# Mutating a minibinder against a bacterial four-helix bundle

The target is a bacterial four-helix bundle protein, possibly one domain of a larger chain.

Target sequence: MAKIERFEDLEVWQTSMKLCADIYKITNSELFSKDFGLKDQIRRSAVSVPSNISEGYERDSKRQFMYFLVIAKGSCGELRTQLKIARELNYIEEFVFSEINNQCVSTSKQLKGFINYLSTYKDKK

The starting design is a 71-residue minibinder: SPRLVVTDDETLDEVVEYLRQIGEQLAEAYDGVSFEDSIAILRGLVQGAIYLGDPHAETLRRALEALERQQ

Predicted starting complex, target first:
């Protein structure tokens, strides 16, 4: 039986951690690593996703968790924009961009569904 | 805003079909979002169900896995 006892158990957190690792990996490439500004910005956006998920979880409040999940989703939007910039500058190959962009979209959609469930669930009796 | 509603008398196959219908509704409601995107939204909904201890969370999880295999 599936169970959530710590934020590491959340699939969306696990997915966002892999996304972070992939962002660090591609920003170490020869072309990308030379653009210090974009590299620093995109790494901050990537780290912000799992960081806000875990912070919301640790607040021990459904309302607070939803608030931080919304922030995490916003960071997914920033990250996608920065990935598109990197693609336009030819810092990453189209195949790599497509794979990481898909991970980012998936994370954002999972956050959307999670937020929706929390906002509509009525279990207090 | 889709809401997951499952009762005790539904079979796994019925819940799979229910999730398919929700996924199709999500794809229509969110401006032509692909069915693949709808599956990701459903994953988030199921994670919320698990997080809040919904008594049908395990059935929802199994049904989503089955739906994903059909794709």
């Amino acid at each position: 039986m599936a169970k959530i006892e710590r934020f590491e158990d959340l699939e969306v957190w696990q997915t966002s951690m892999k996304l972070c690792a992939d962002i660090y990996k591609i920003t170490n490439s020869e072309l990308f690593s030379k653009d210090f500004g974009l590299k620093d910005q995109i790494r901050r956006s990537a780290v912000s996703v799992p960081s806000n998920i875990s912070e919301g979880y640790e607040r021990d409040s459904k309302r607070q968790f939803m608030y931080f999940l919304v922030i995490a989703k916003g960071s997914c939007g920033e990250l996608r924009t920065q990935l598109k910039i990197a693609r336009e500058l030819n810092y990453i190959e189209e195949f790599v961009f497509s794979e990481i962009n898909n991970q980012c979209v998936s994370t954002s959609k999972q956050l959307k569904g999670f937020i929706n469930y929390l906002s509509t669930y009525k279990d207090k009796k | 805003s889709p809401r997951l509603v499952v009762t005790d008398d539904e079979t796994l196959d019925e819940v799979v079909e229910y999730l398919r219908q929700i996924g199709e509704q999500l794809a229509e409601a969110y401006d032509g979002v692909s069915f693949e995107d709808s599956i990701a939204i459903l994953r988030g909904l199921v994670q919320g169900a698990i997080y809040l201890g919904d008594p049908h969370a395990e059935t929802l999880r199994r049904a989503l896995e089955a739906l994903e295999r059909q794709q």

The site combines the target's N-terminal segment, an aromatic patch (Y57, F65, F114, Y117) and charged residues such as E11 and K109. The binder meets it mainly through helix 2. Every structure and binding outcome here is a prediction from a computed interface, not a measurement. Each design is compared with the parent sequence, the best one so far.

## G44L + Q47T

By the model's reckoning, G44L + Q47T is a far weaker binder than the parent sequence. In the parent, binder G44 hydrogen-bonds backbone to backbone with target F114, and binder Q47 bonds to target E11, V12 and Q110. The mutant cannot be placed reliably, so crowding and lost bonds are only plausible causes.

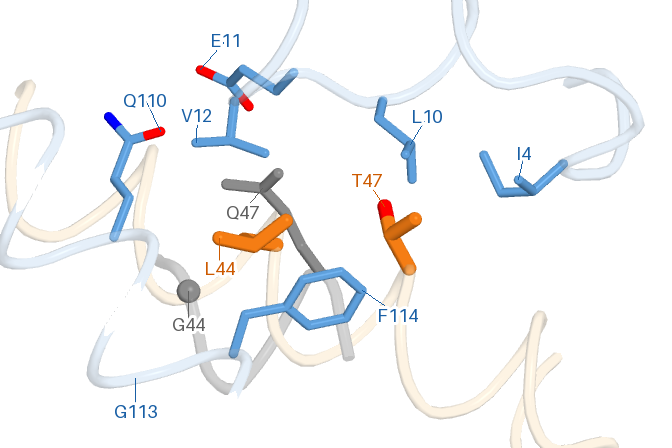
G44L + Q47T near target E11, Q110 and F114, with old side chains gray, new ones orange and target residues blue. Here and below, any dashes link polar atoms that lie close in one sampled model; only those that persist from model to model count as bonds in the text.

## G44F + L45I

According to the structural model, G44F + L45I greatly decreases binding. The parent's L45 rests against target G113, N116 and Y117. No dependable complex emerges, perhaps because a ring cannot fit where glycine lets the backbones meet.

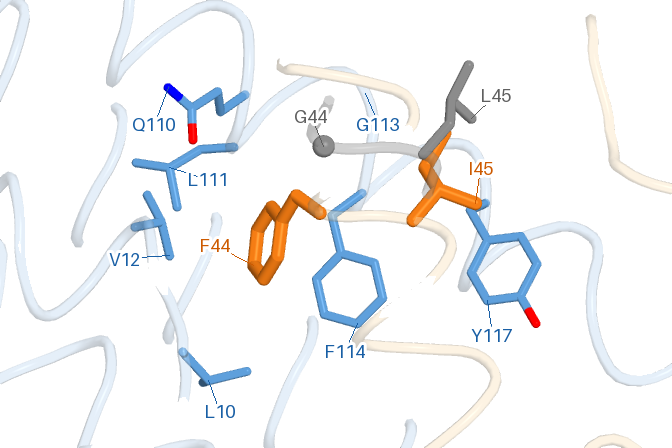
G44F + L45I beside target G113, F114 and Y117.

## Y30E + L52M

The predicted consequence of Y30E + L52M is a gain in binding. Binder loop residue Y30 has no stable partner, whereas E30 forms a salt bridge with target K112. Flexible M52 keeps leucine's contacts with target K62, Y117, L118 and Y121. The charge pair is an appealing explanation, although neither mutation is tested alone. Both are carried forward.

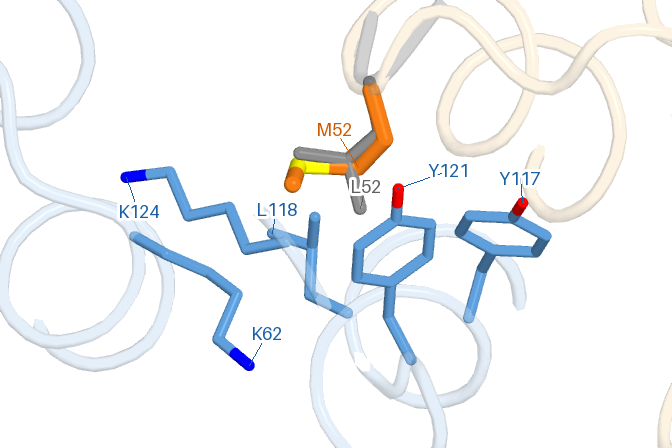
L52M among target K62, Y117, L118 and Y121.

## G44N + L45K

Following G44N + L45K, the binder is expected to bind much less tightly. N44 hydrogen-bonds to target E11 and presses against Q110, G113 and F114, while K45 lacks leucine's contact with target N116. The new bond may not repay the cost of fitting polar groups into a tight space.

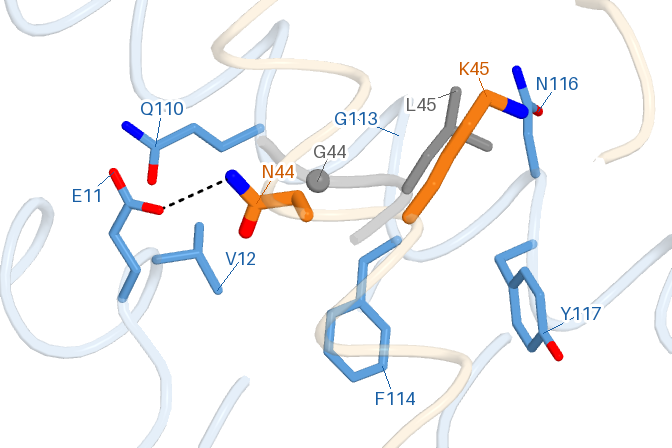
G44N + L45K near target E11, G113, F114 and Y117.

## E30F + G48A

For E30F + G48A, modelled binding probably deteriorates. F30 touches target K112 but cannot pair with its charge. On helix 2, A48 leans on target F114 and Y117, which glycine only grazes, and binder G44 loses its backbone bond. Either lost interaction could matter.

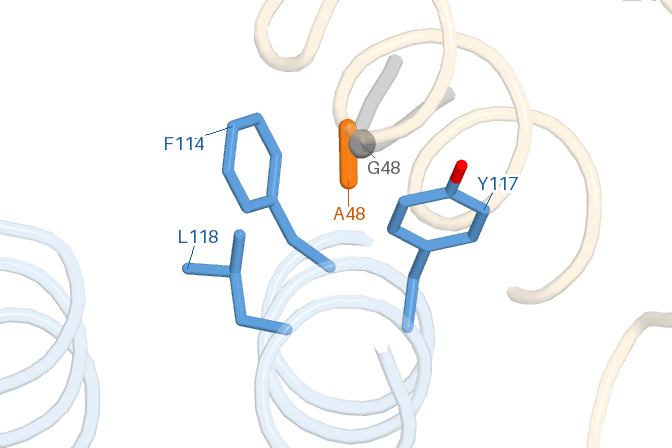
G48A beside target F114, Y117 and L118.

## E30Y + A40R

The model rates E30Y + A40R a weaker binder than the parent sequence. On helix 2, R40 keeps alanine's contact with target K109, adds S106 and hydrogen-bonds to N102. However, Y30 gives up the salt bridge to target K112, and arginine brings positive charge near target lysines, both possible costs.

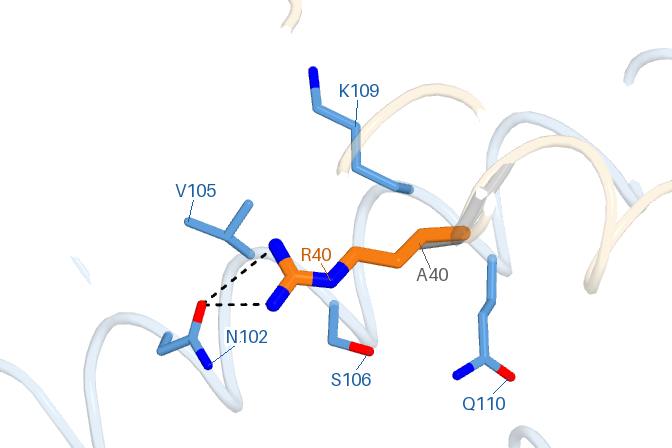
A40R near target N102, S106 and K109.

## D37E + L45H

In the model, D37E + L45H leaves binding about the same, and the parent stays. The longer E37 reaches target V105 as well as K109. H45 keeps target G113 and Y117 but loses N116, suggesting that leucine is not essential here.

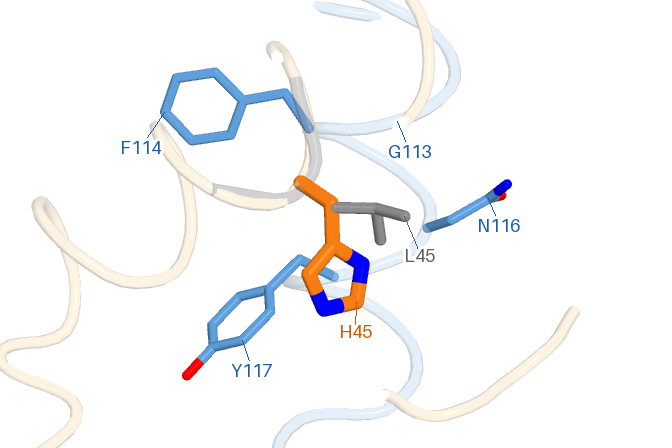
L45H beside target G113, N116 and Y117.

## I41A + Y51L

The computed result of I41A + Y51L is a loss in binding. Binder I41 lies against target K109 and K112, whereas alanine scarcely reaches the surface. L51 retains target F65 and F114 and gains I4, but loses tyrosine's contacts with Y57 and L118. Both smaller side chains may leave space unfilled.

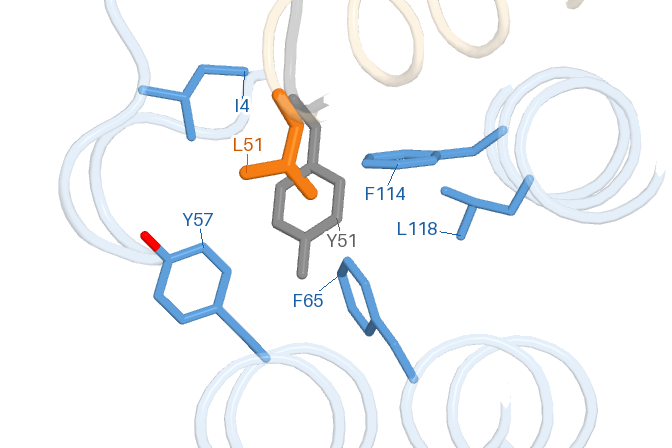
Y51L among target I4, Y57, F65, F114 and L118.

## R43F + D54G

With R43F + D54G, the binder is predicted to hold the target far less tightly. F43 still touches target E11 and Q110 but cannot make arginine's salt bridge to E11. In the binder's loop, G54 loses aspartate's hydrogen bond to target Y117. Packing alone apparently cannot replace these polar links.

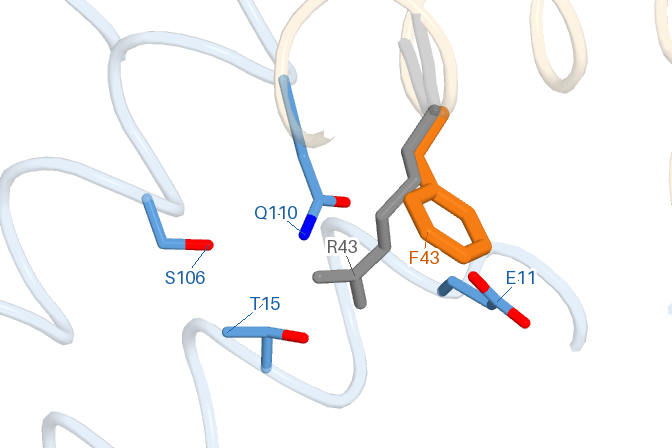
R43F near target E11 and Q110.

## G44K + L45I

For G44K + L45I, predicted binding deteriorates sharply. There is no trustworthy arrangement from which to read new contacts. A long, charged lysine plausibly obstructs the close approach of binder G44 to target F114.

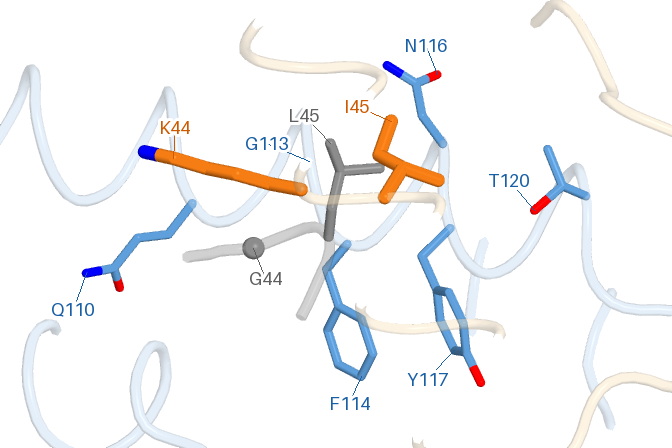
G44K + L45I beside target G113, F114 and Y117.

## Y51L + M52F

By the model's estimate, Y51L + M52F binds more weakly than the parent sequence. L51 gains target I4 but loses L118, and F52 loses methionine's contact with target Y121. The hydrogen bonds from binder G44 and D54 also disappear, so reshaping this hydrophobic pair may shift how the helix sits.

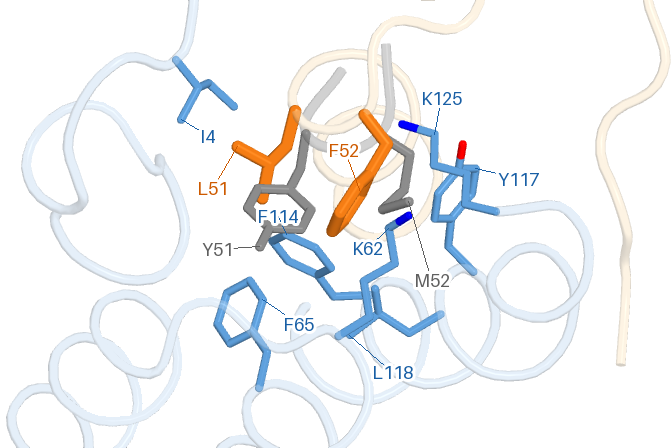
Y51L + M52F among target K62, F65, F114 and Y117.

## E58V + R61F

According to the model, E58V + R61F leaves binding essentially unaffected, so the parent is kept. On helix 3, V58 loses glutamate's contact with target M1 and its bond to the A2 backbone. F61 settles against target M1, where arginine only brushes A2. The changes may offset each other, or this edge may contribute little.

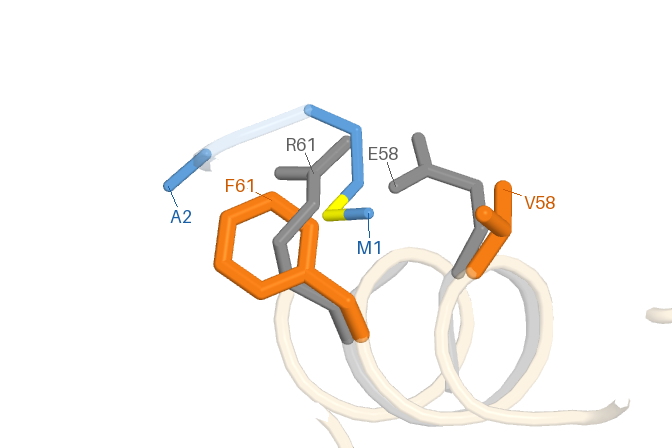
E58V + R61F beside target M1 and A2.

## A49W + E58I

The predicted effect of A49W + E58I is a large loss in binding. W49 touches target Y117, as alanine does, but binder D54 no longer bonds to that tyrosine. I58 touches target A2 without glutamate's hydrogen bond. Since the previous design tolerates losing E58, tryptophan's bulk is the likelier cause, though it is not isolated.

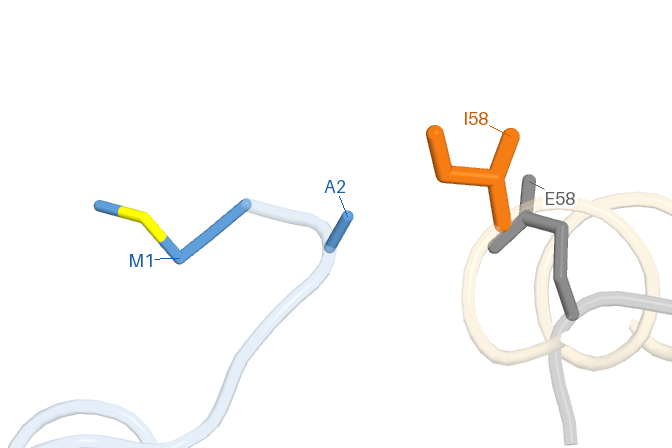
E58I beside target M1 and A2.

## A40T + L45M

Following A40T + L45M, the binder is expected to bind more tightly. T40 extends alanine's contact with target K109 to S106 and Q110, a polar surface that may suit a small hydroxyl-bearing residue. Binder Y51 also gains target I4. Yet M45 keeps only target G113, and binder Q47 loses hydrogen bonds, so the contacts explain the gain incompletely. Both mutations join the parent sequence.

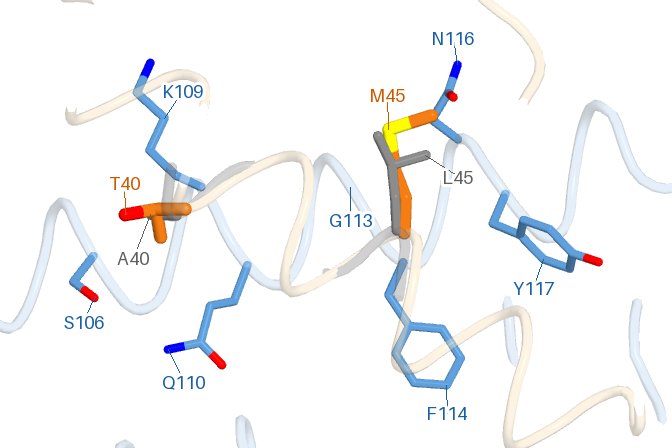
A40T + L45M near target S106, K109, Q110 and G113.

## E30Y + M45P

For E30Y + M45P, computed binding probably falls steeply. Y30 forfeits the salt bridge to target K112. P45 still touches target G113, but proline lacks the backbone NH that a helix needs. Distortion could explain why binder D37 and T40 lose contact with target K109.

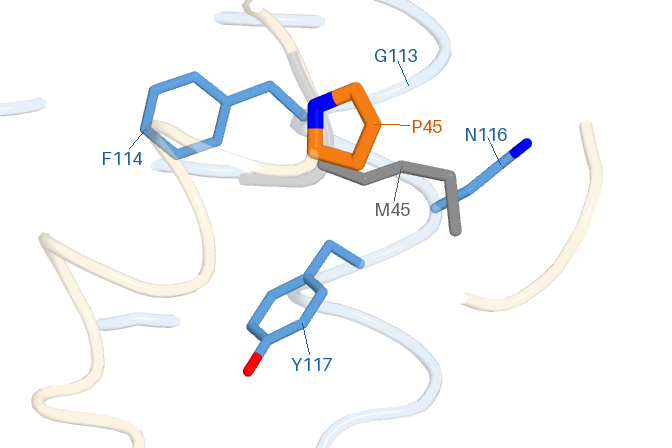
M45P beside target G113, F114 and Y117.

## R3K + Y51E

The model judges R3K + Y51E a far weaker binder than the parent sequence. In the binder's N-terminal loop, K3 loses arginine's hydrogen bond to the target T120 backbone and stays near the like-charged K122. E51 loses target I4 and L118 and puts a carboxylate among Y57, F65 and F114, where shedding its water is probably costly.

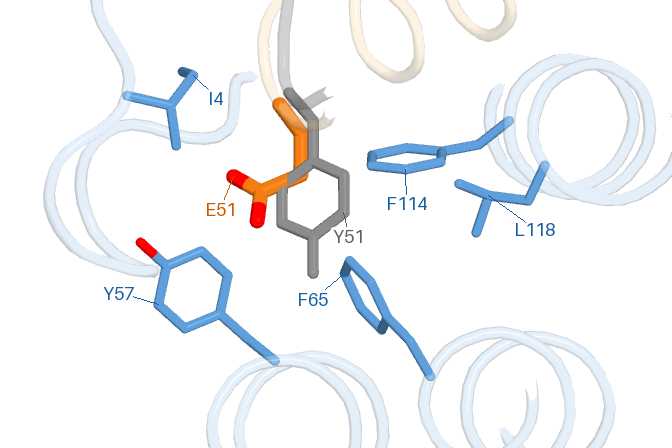
Y51E among target I4, Y57, F65, F114 and L118.

## What the target wants from a binder

The best design carries Y30E + A40T + L45M + L52M and is predicted to bind far better than the start, with a confidently modelled interface.

Final sequence: SPRLVVTDDETLDEVVEYLRQIGEQLAEAEDGVSFEDSITILRGMVQGAIYMGDPHAETLRRALEALERQQ

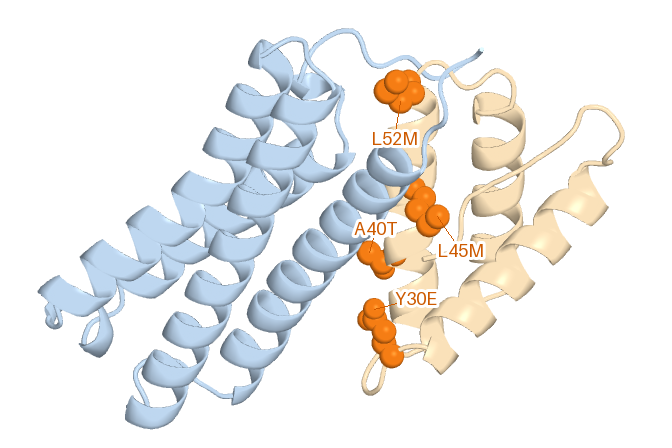
The final complex, with the target pale blue, the binder pale orange and side chains that differ from the start as orange spheres.

Because the mutations come in pairs, preferences at single positions are inferences. The predictions favor a binder whose helix 2 lies close against target G113, F114 and Y117. Glycine at binder position 44 has the strongest support, as every design replacing it fares far worse. Small residues appear to suit positions 48 and 49. Around them, the favored packing comes from T40, I41, an aromatic Y51 and flexible methionines at 45 and 52.

At the rim, the predictions favor complementary polar partners: binder E30 for target K112, binder R43 for target E11, and binder D54 for target Y117. Binder positions 37, 58 and 61 seem more permissive. The changes to avoid, on these predictions, are bulk at 44 or 49, proline within helix 2, a smaller or charged residue at 51, and any trade of a salt bridge for packing alone.